Q: The target is a Holliday junction resolvase: MKYVITVEGIEAAPQGSKRHIGRGIMIESCKRVKSWRDAVRVEANKVVGELIEEPVHIDLVFWFHRPKSHLNAKGELKQSAPKYPTTRNKGDIDKLCRSTLDALTLSAIADDSQVVSLQAQKYYCDKKYTIKPHSMITIQTICKGSGDE

The starting design is a 94-residue minibinder: MTREEALRLLESQLDEMERYLDETEAGDEGALERFDRADGRWVESMKRYEGAITDAELDAVLMRYAAILERRKEVAARHFDAMRRASARRARGQ

The predicted pose of the binder on its target:
Amino acid sequence: MKYVITVEGIEAAPQGSKRHIGRGIMIESCKRVKSWRDAVRVEANKVVGELIEEPVHIDLVFWFHRPKSHLNAKGELKQSAPKYPTTRNKGDIDKLCRSTLDALTLSAIADDSQVVSLQAQKYYCDKKYTIKPHSMITIQTICKGSGDE
Amino acid sequence: MTREEALRLLESQLDEMERYLDETEAGDEGALERFDRADGRWVESMKRYEGAITDAELDAVLMRYAAILERRKEVAARHFDAMRRASARRARGQ
Repeated sequence: MKYVITVEGIEAAPQGSKRHIGRGIMIESCKRVKSWRDAVRVEANKVVGELIEEPVHIDLVFWFHRPKSHLNAKGELKQSAPKYPTTRNKGDIDKLCRSTLDALTLSAIADDSQVVSLQAQKYYCDKKYTIKPHSMITIQTICKGSGDE
Repeated sequence: MTREEALRLLESQLDEMERYLDETEAGDEGALERFDRADGRWVESMKRYEGAITDAELDAVLMRYAAILERRKEVAARHFDAMRRASARRARGQ
């Protein structure tokens, strides 16, 4: 069984390291991550009714907005612009996976221990192919038997 | 703003945030957004007035704020779980 969840209109946000705010008290460092998790849950609820309880493969693709500094005055990509979103503010790929899996728990899957295979990529949007900021979440159940499920 | 006024403001904003979480648990679909706006207001108030309160008062409000944020994580997860369950029941009943 295959489920496709598309989250538009928001960039993925990484699970941040917690930061001390005094007296050993720690909170999440990335303010956007709450909104990201909520957005994932909204979209998951449109696709998944009954929680998936089988083992799953999850594929995550994150498309980030390309900064204007990567573009020349004509809006064309500069030769010096990086091909991939490797800046700190877009987040490490493992942290993007962590925040997304947390959001999928109880909105698509019952527990993140069900994820036996995980693949993730991050890209800049591409104006030439009309690719806008969004993320794609694919959940594929892994059949225990010969595919009779 | 006096120490007492600053402390009352910070605590009343935390009370407001907790109320929005209570409303979310009760099924109010707009309360999480109101929580997030109140969170923003509390952060701005803290920036302006943290120097007006004692270190002990600062530690207490920070501890309470951190607990409220941890609670939001669980409340949000349960809220969306409940919305999913309700939608699934309607789809089966149709």

Where do they meet?

A: The binder's third helix runs from target Ile21, Ile25 and Ile27, past the helix bearing Lys34, Asp38 and Arg41, to loops around Gly49 and Leu106. Its second helix adds salt bridges to target Lys34. All structures and binding effects here are computed predictions, not laboratory measurements.

Q: What does the swap R84T do?

A: The predicted effect is strongly negative. Binder Arg84 lies against target Asn45, Val48, Gly49, Leu51 and Ser107, hydrogen-bonding to the Gly49 backbone. Threonine probably cannot reach that far, and the candidate has no reliable pose.

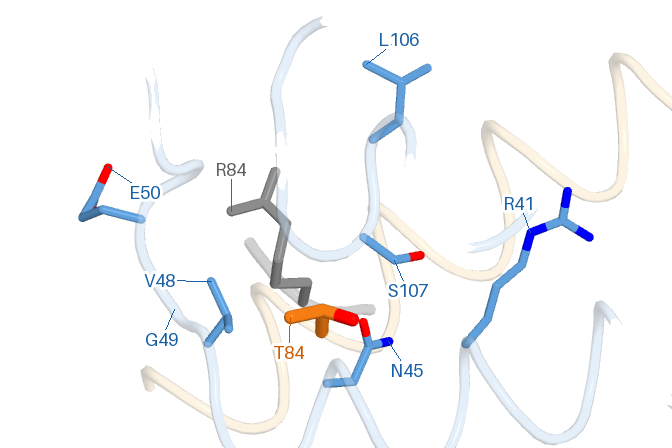
R84T overlaid on the earlier pose near target Asn45 and Gly49, with the old side chain gray, the new orange and target residues blue. Here and below, any dashes link polar atoms that lie close in one sampled model; the text counts only contacts that most of the models share.

Q: And a larger residue, R84F?

A: Also strongly negative, with no convincing placement. Phenylalanine offers bulk but no side-chain hydrogen bond, suggesting that this loop needs arginine's polar tip as well as its reach.

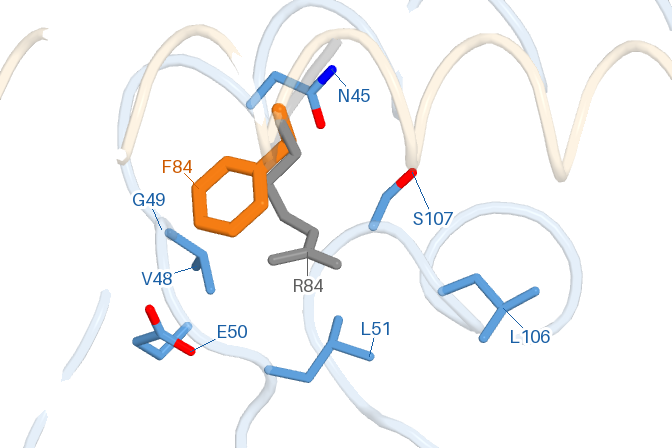
R84F overlaid on the earlier pose near target Gly49 and Leu51.

Q: How does D81V+A88S fare?

A: It has a large negative predicted effect. Binder Asp81 rests on target Leu106, and binder Ala88 on target Gly49. With both changed, the docking is uncertain, and neither swap can be singled out.

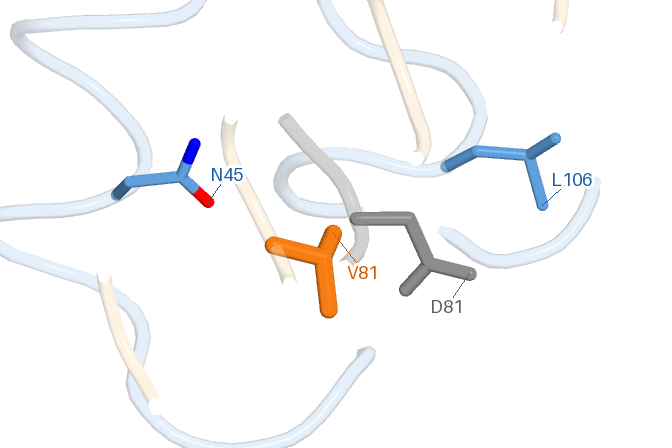
D81V beside target Asn45 and Leu106.

Q: What about K73F?

A: The prediction is sharply negative, without a dependable pose. Binder Lys73 forms a salt bridge with target Glu28 while sitting near target Lys18. Losing the bridge may cost more than relieving that repulsion gains.

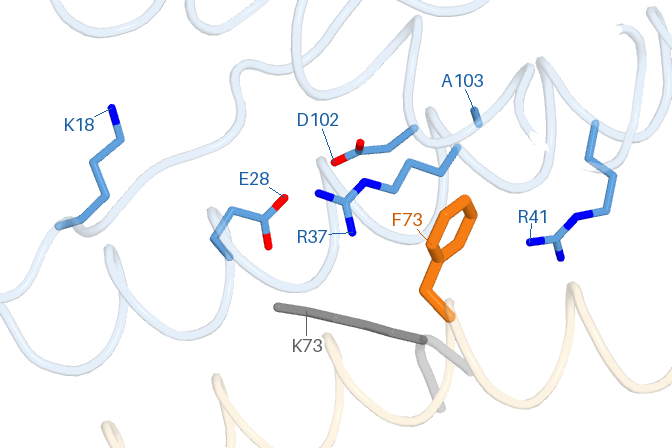
K73F among target Lys18, Glu28 and Arg37.

Q: What happens with F80A?

A: The effect is strongly negative. Binder Phe80 covers target Asp38, Arg41 and Val42, and its backbone hydrogen-bonds to target Asn45. Alanine presumably leaves that helical surface bare, and no trustworthy complex emerges.

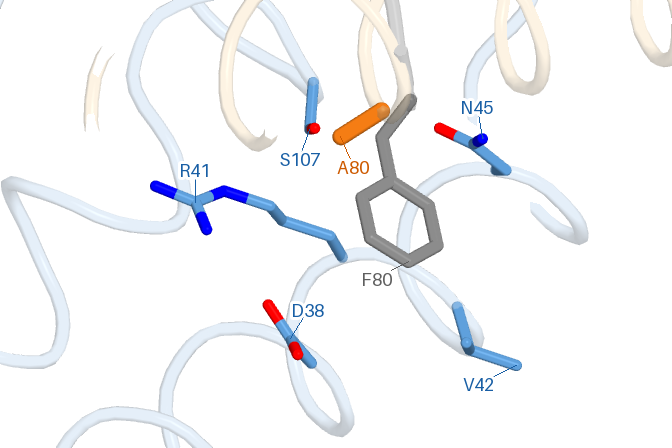
F80A overlaid on the earlier pose near target Asp38, Arg41 and Val42.

Q: And G40D?

A: The predicted effect is positive, so this candidate replaces the start as the current lead. Neither glycine nor aspartate at binder position 40 holds a steady target contact, so contacts do not explain the gain. Replacing a flexible glycine may steady the second helix.

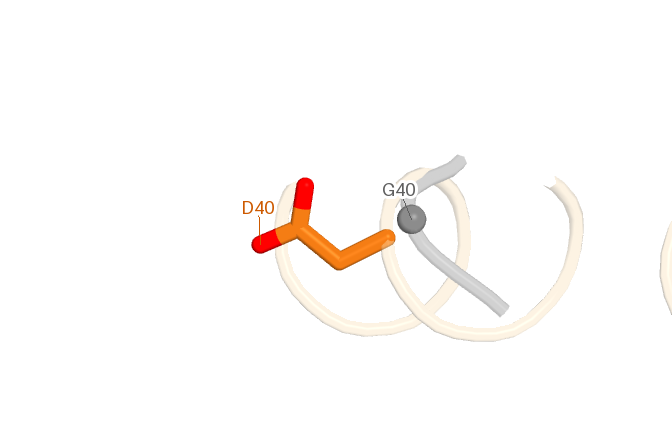
G40D, with no target residue close enough to draw.

Q: What does adding F80R+R92E do?

A: Its effect is heavily negative, leaving the placement unresolved. The binder loses the Phe80 ring, and Arg92, which pairs with target Glu50, takes on a charge likely to repel it. Either change could be responsible.

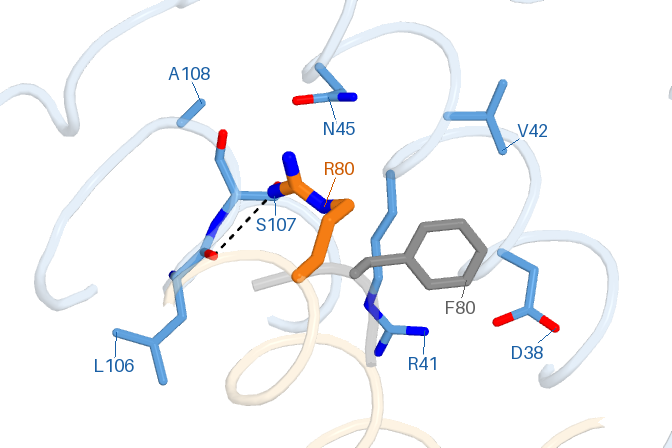
F80R near target Asp38, Arg41 and Val42.

Q: How about A77D+F80H?

A: Strongly negative again, with no credible pose. Binder Ala77 only grazes target Arg41. Aspartate could in principle pair with it, but the accompanying histidine is more polar than binder Phe80 and may pack less well. Their effects cannot be separated.

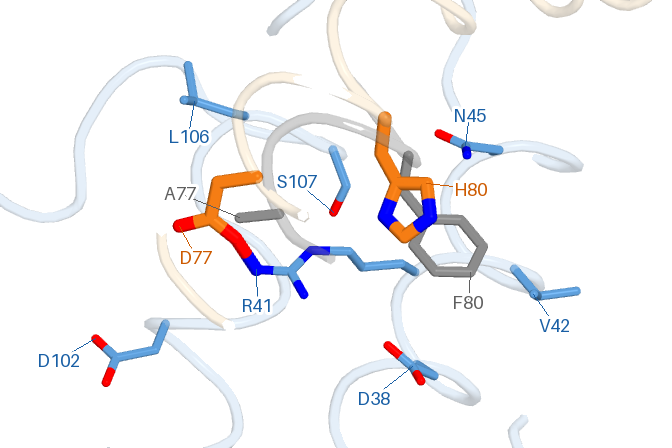
A77D+F80H near target Arg41, Val42 and Asp102.

Q: What comes of A66L+A77G?

A: A large negative predicted effect, with uncertain docking. Binder Ala66 lightly brushes target Ile25, Met26 and Ile27. Leucine adds bulk there, while glycine at binder position 77 may loosen the helix, but such faint contacts do not identify a cause.

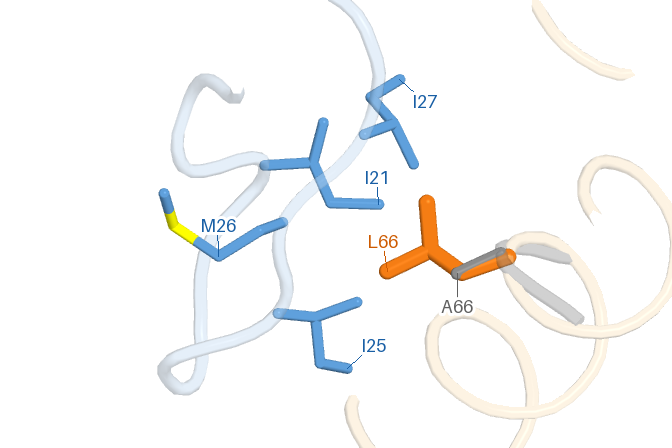
A66L overlaid on the earlier pose near target Ile25, Met26 and Ile27.

Q: And A77Y+A88R?

A: This candidate is strongly negative too. Two small binder alanines, beside target Arg41 and Gly49 respectively, become bulky residues. Crowding is plausible, though there is no reliable pose to confirm it at either position.

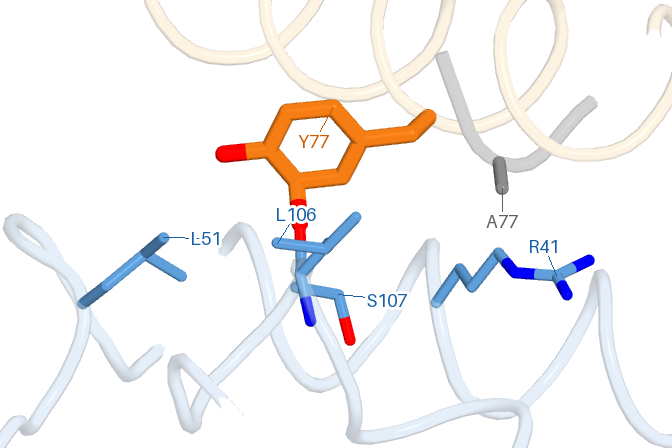
A77Y near target Arg41 and Leu106.

Q: What does D81L do?

A: The predicted effect is sharply negative. Leucine looks a natural partner for target Leu106, which binder Asp81 touches, yet the candidate finds no settled placement. The old contact does not explain why.

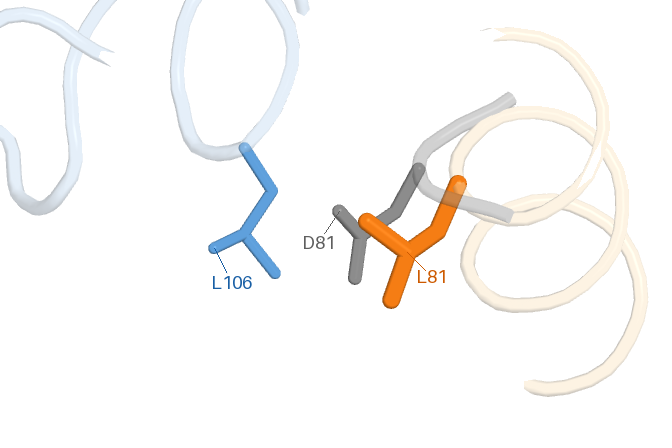
D81L beside target Leu106.

Q: How does R72Q+R84M compare?

A: It comes out strongly negative, with no dependable complex. Binder Arg72 lies against target Lys34 and pairs with Asp38, while binder Arg84 hydrogen-bonds to the target backbone at Gly49 and Leu106 in the current lead. Glutamine lacks the charge and methionine the hydrogen-bond donors, so both may contribute.

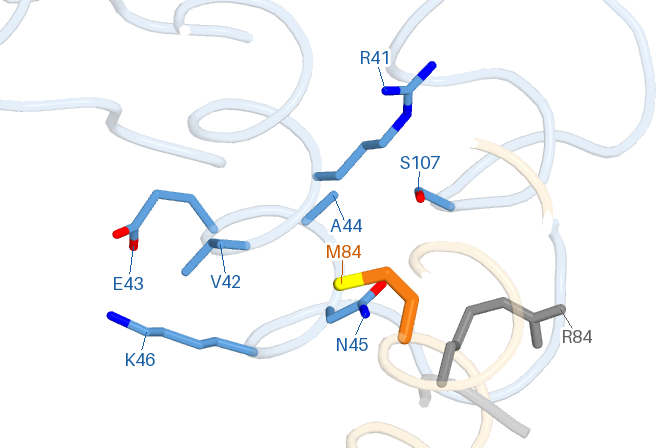
R84M overlaid on the earlier pose near target Asn45 and Ser107.

Q: What about D59Y+A66M?

A: The predicted effect is strongly positive, and both swaps join G40D in the current lead. Binder Asp59 gives up its salt bridge to target Arg23, and Tyr59 makes no lasting contact. Binder Met66 reaches target Cys30, where alanine only skimmed the neighboring residues.

The surrounding packing shifts too. Binder Val43, Leu62 and Tyr65 gather on target Ile27 in place of binder Leu69, while Leu62 leaves target Ile21 and binder Lys73 stops packing against target Glu28. A better hydrophobic fit may explain the gain, but neither swap can be credited alone.

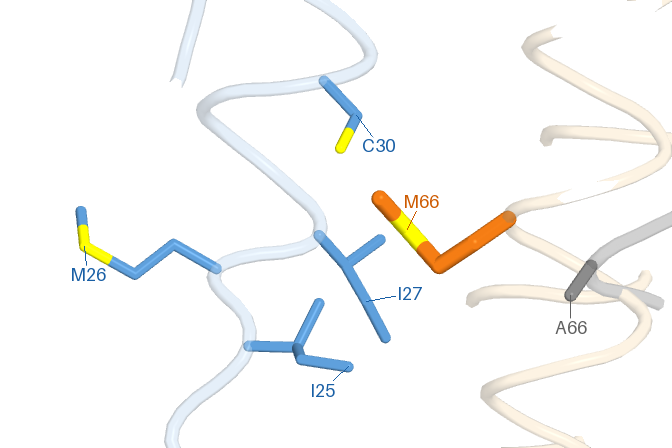
A66M near target Met26, Ile27 and Cys30.

Q: What does D81L do in this background?

A: Its effect remains strongly negative, though now there is a pose to inspect. Binder Leu81 touches target Leu51 as well as Leu106, but binder Phe80 loses target Val42 and its hydrogen bond to Asn45. Binder Arg84 trades its bond to target Gly49 for bonds to Asn45 and Val48. The extra packing seems to unsettle important neighbors.

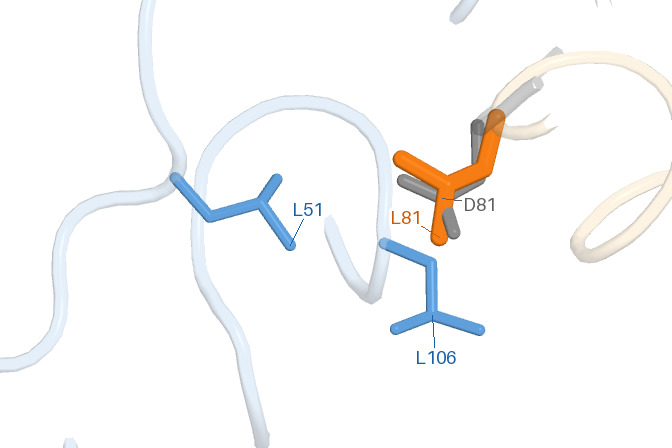
D81L beside target Leu51 and Leu106.

Q: And L58A?

A: The prediction is positive, making this the current lead. Binder position 58 touches target Arg23 before and after. Elsewhere, binder Asp39 gains a salt bridge to target Lys31, and binder Leu69 moves from target Cys30 to Lys34. The smaller side chain may let the helices settle differently.

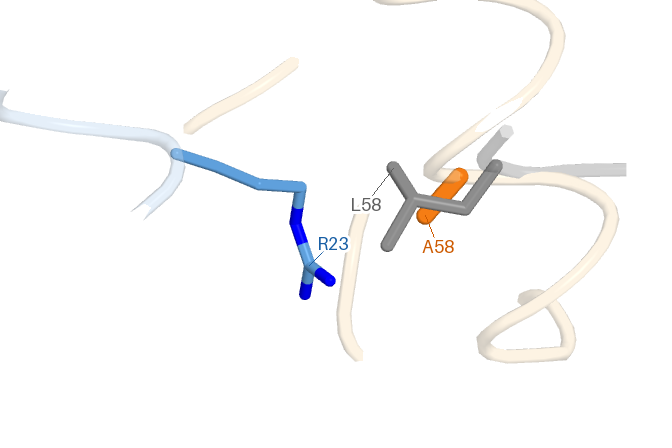
L58A beside target Arg23.

Q: How does E50G+K73T fare?

A: The predicted effect is negative. Binder Glu50 pairs with target Arg23, which glycine scarcely reaches. Binder Lys73 by now pairs with target Asp102 and lies along Arg37; threonine keeps the Arg37 contact and hydrogen-bonds to it, but loses Asp102. Either missing salt bridge could account for the decline.

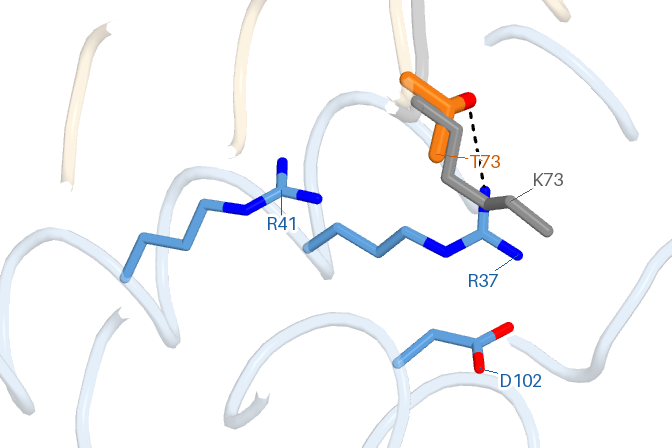
K73T near target Arg37, Arg41 and Asp102.

Q: What about M46H+R84V?

A: Strongly negative, with no reliable placement. Binder Met46 only brushes target Arg23 and Ile27, whereas valine cannot replace binder Arg84's bond to target Gly49. The single swaps at position 84 make valine the likelier cause, though histidine may contribute.

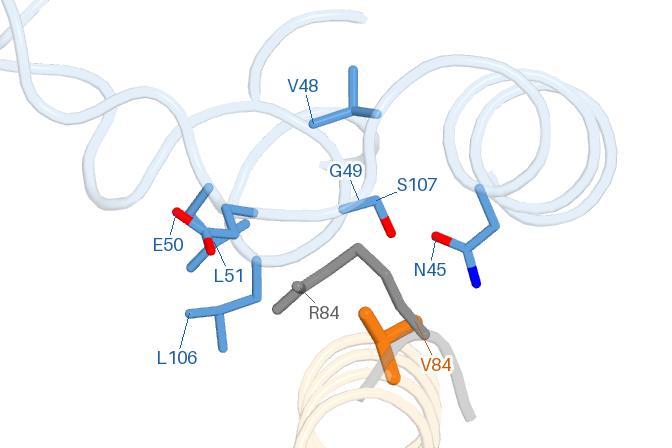
R84V overlaid on the earlier pose near target Asn45, Gly49 and Leu51.

Q: And F80R by itself?

A: The predicted effect is large and negative, and the docking becomes uncertain. Arginine might pair with target Asp38, but it also brings positive charge toward target Arg41 and removes the ring lying on Val42. This patch appears to prefer a broad, nonpolar face.

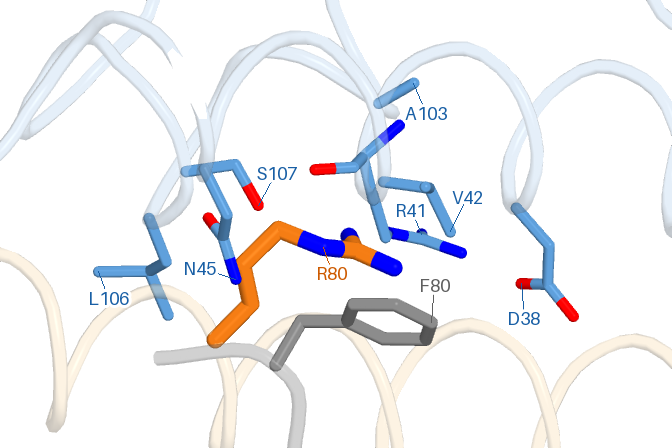
F80R overlaid on the earlier pose near target Asp38, Arg41 and Val42.

Q: Which candidate ranks best overall?

A: G40D+L58A+D59Y+A66M, whose predicted effect relative to the start is strongly positive. Its interface is confidently modelled, and in it binder Asp40 forms a salt bridge with target Lys31.

Its sequence is: MTREEALRLLESQLDEMERYLDETEAGDEGALERFDRADDRWVESMKRYEGAITDAEAYAVLMRYMAILERRKEVAARHFDAMRRASARRARGQ

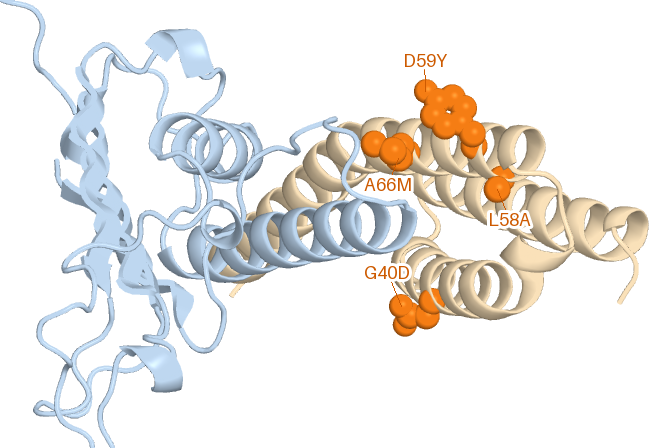
The whole final complex, with the target pale blue, the binder pale orange and side chains differing from the start as orange spheres.

Q: What does this target want from a binder?

A: The predictions favor a nonpolar aromatic ring at binder position 80, against target Asp38, Arg41 and Val42, and an arginine at 84 that reaches the target's Gly49 backbone. Between them, aspartate is preferred at 81. Around target Met26, Ile27 and Cys30, they favor hydrophobic packing from binder Trp42, Val43, Leu62, Tyr65 and Met66, with a small residue at 58.

Complementary charges complete the modelled interface: binder Asp36, Asp39 and Asp40 face target Lys31 and Lys34, while binder Glu50, Arg72 and Lys73 pair with target Arg23, Asp38 and Asp102 respectively. The predictions argue against replacing binder Phe80 or Arg84, removing the charge at 73, or making 81 hydrophobic merely because a target leucine lies nearby.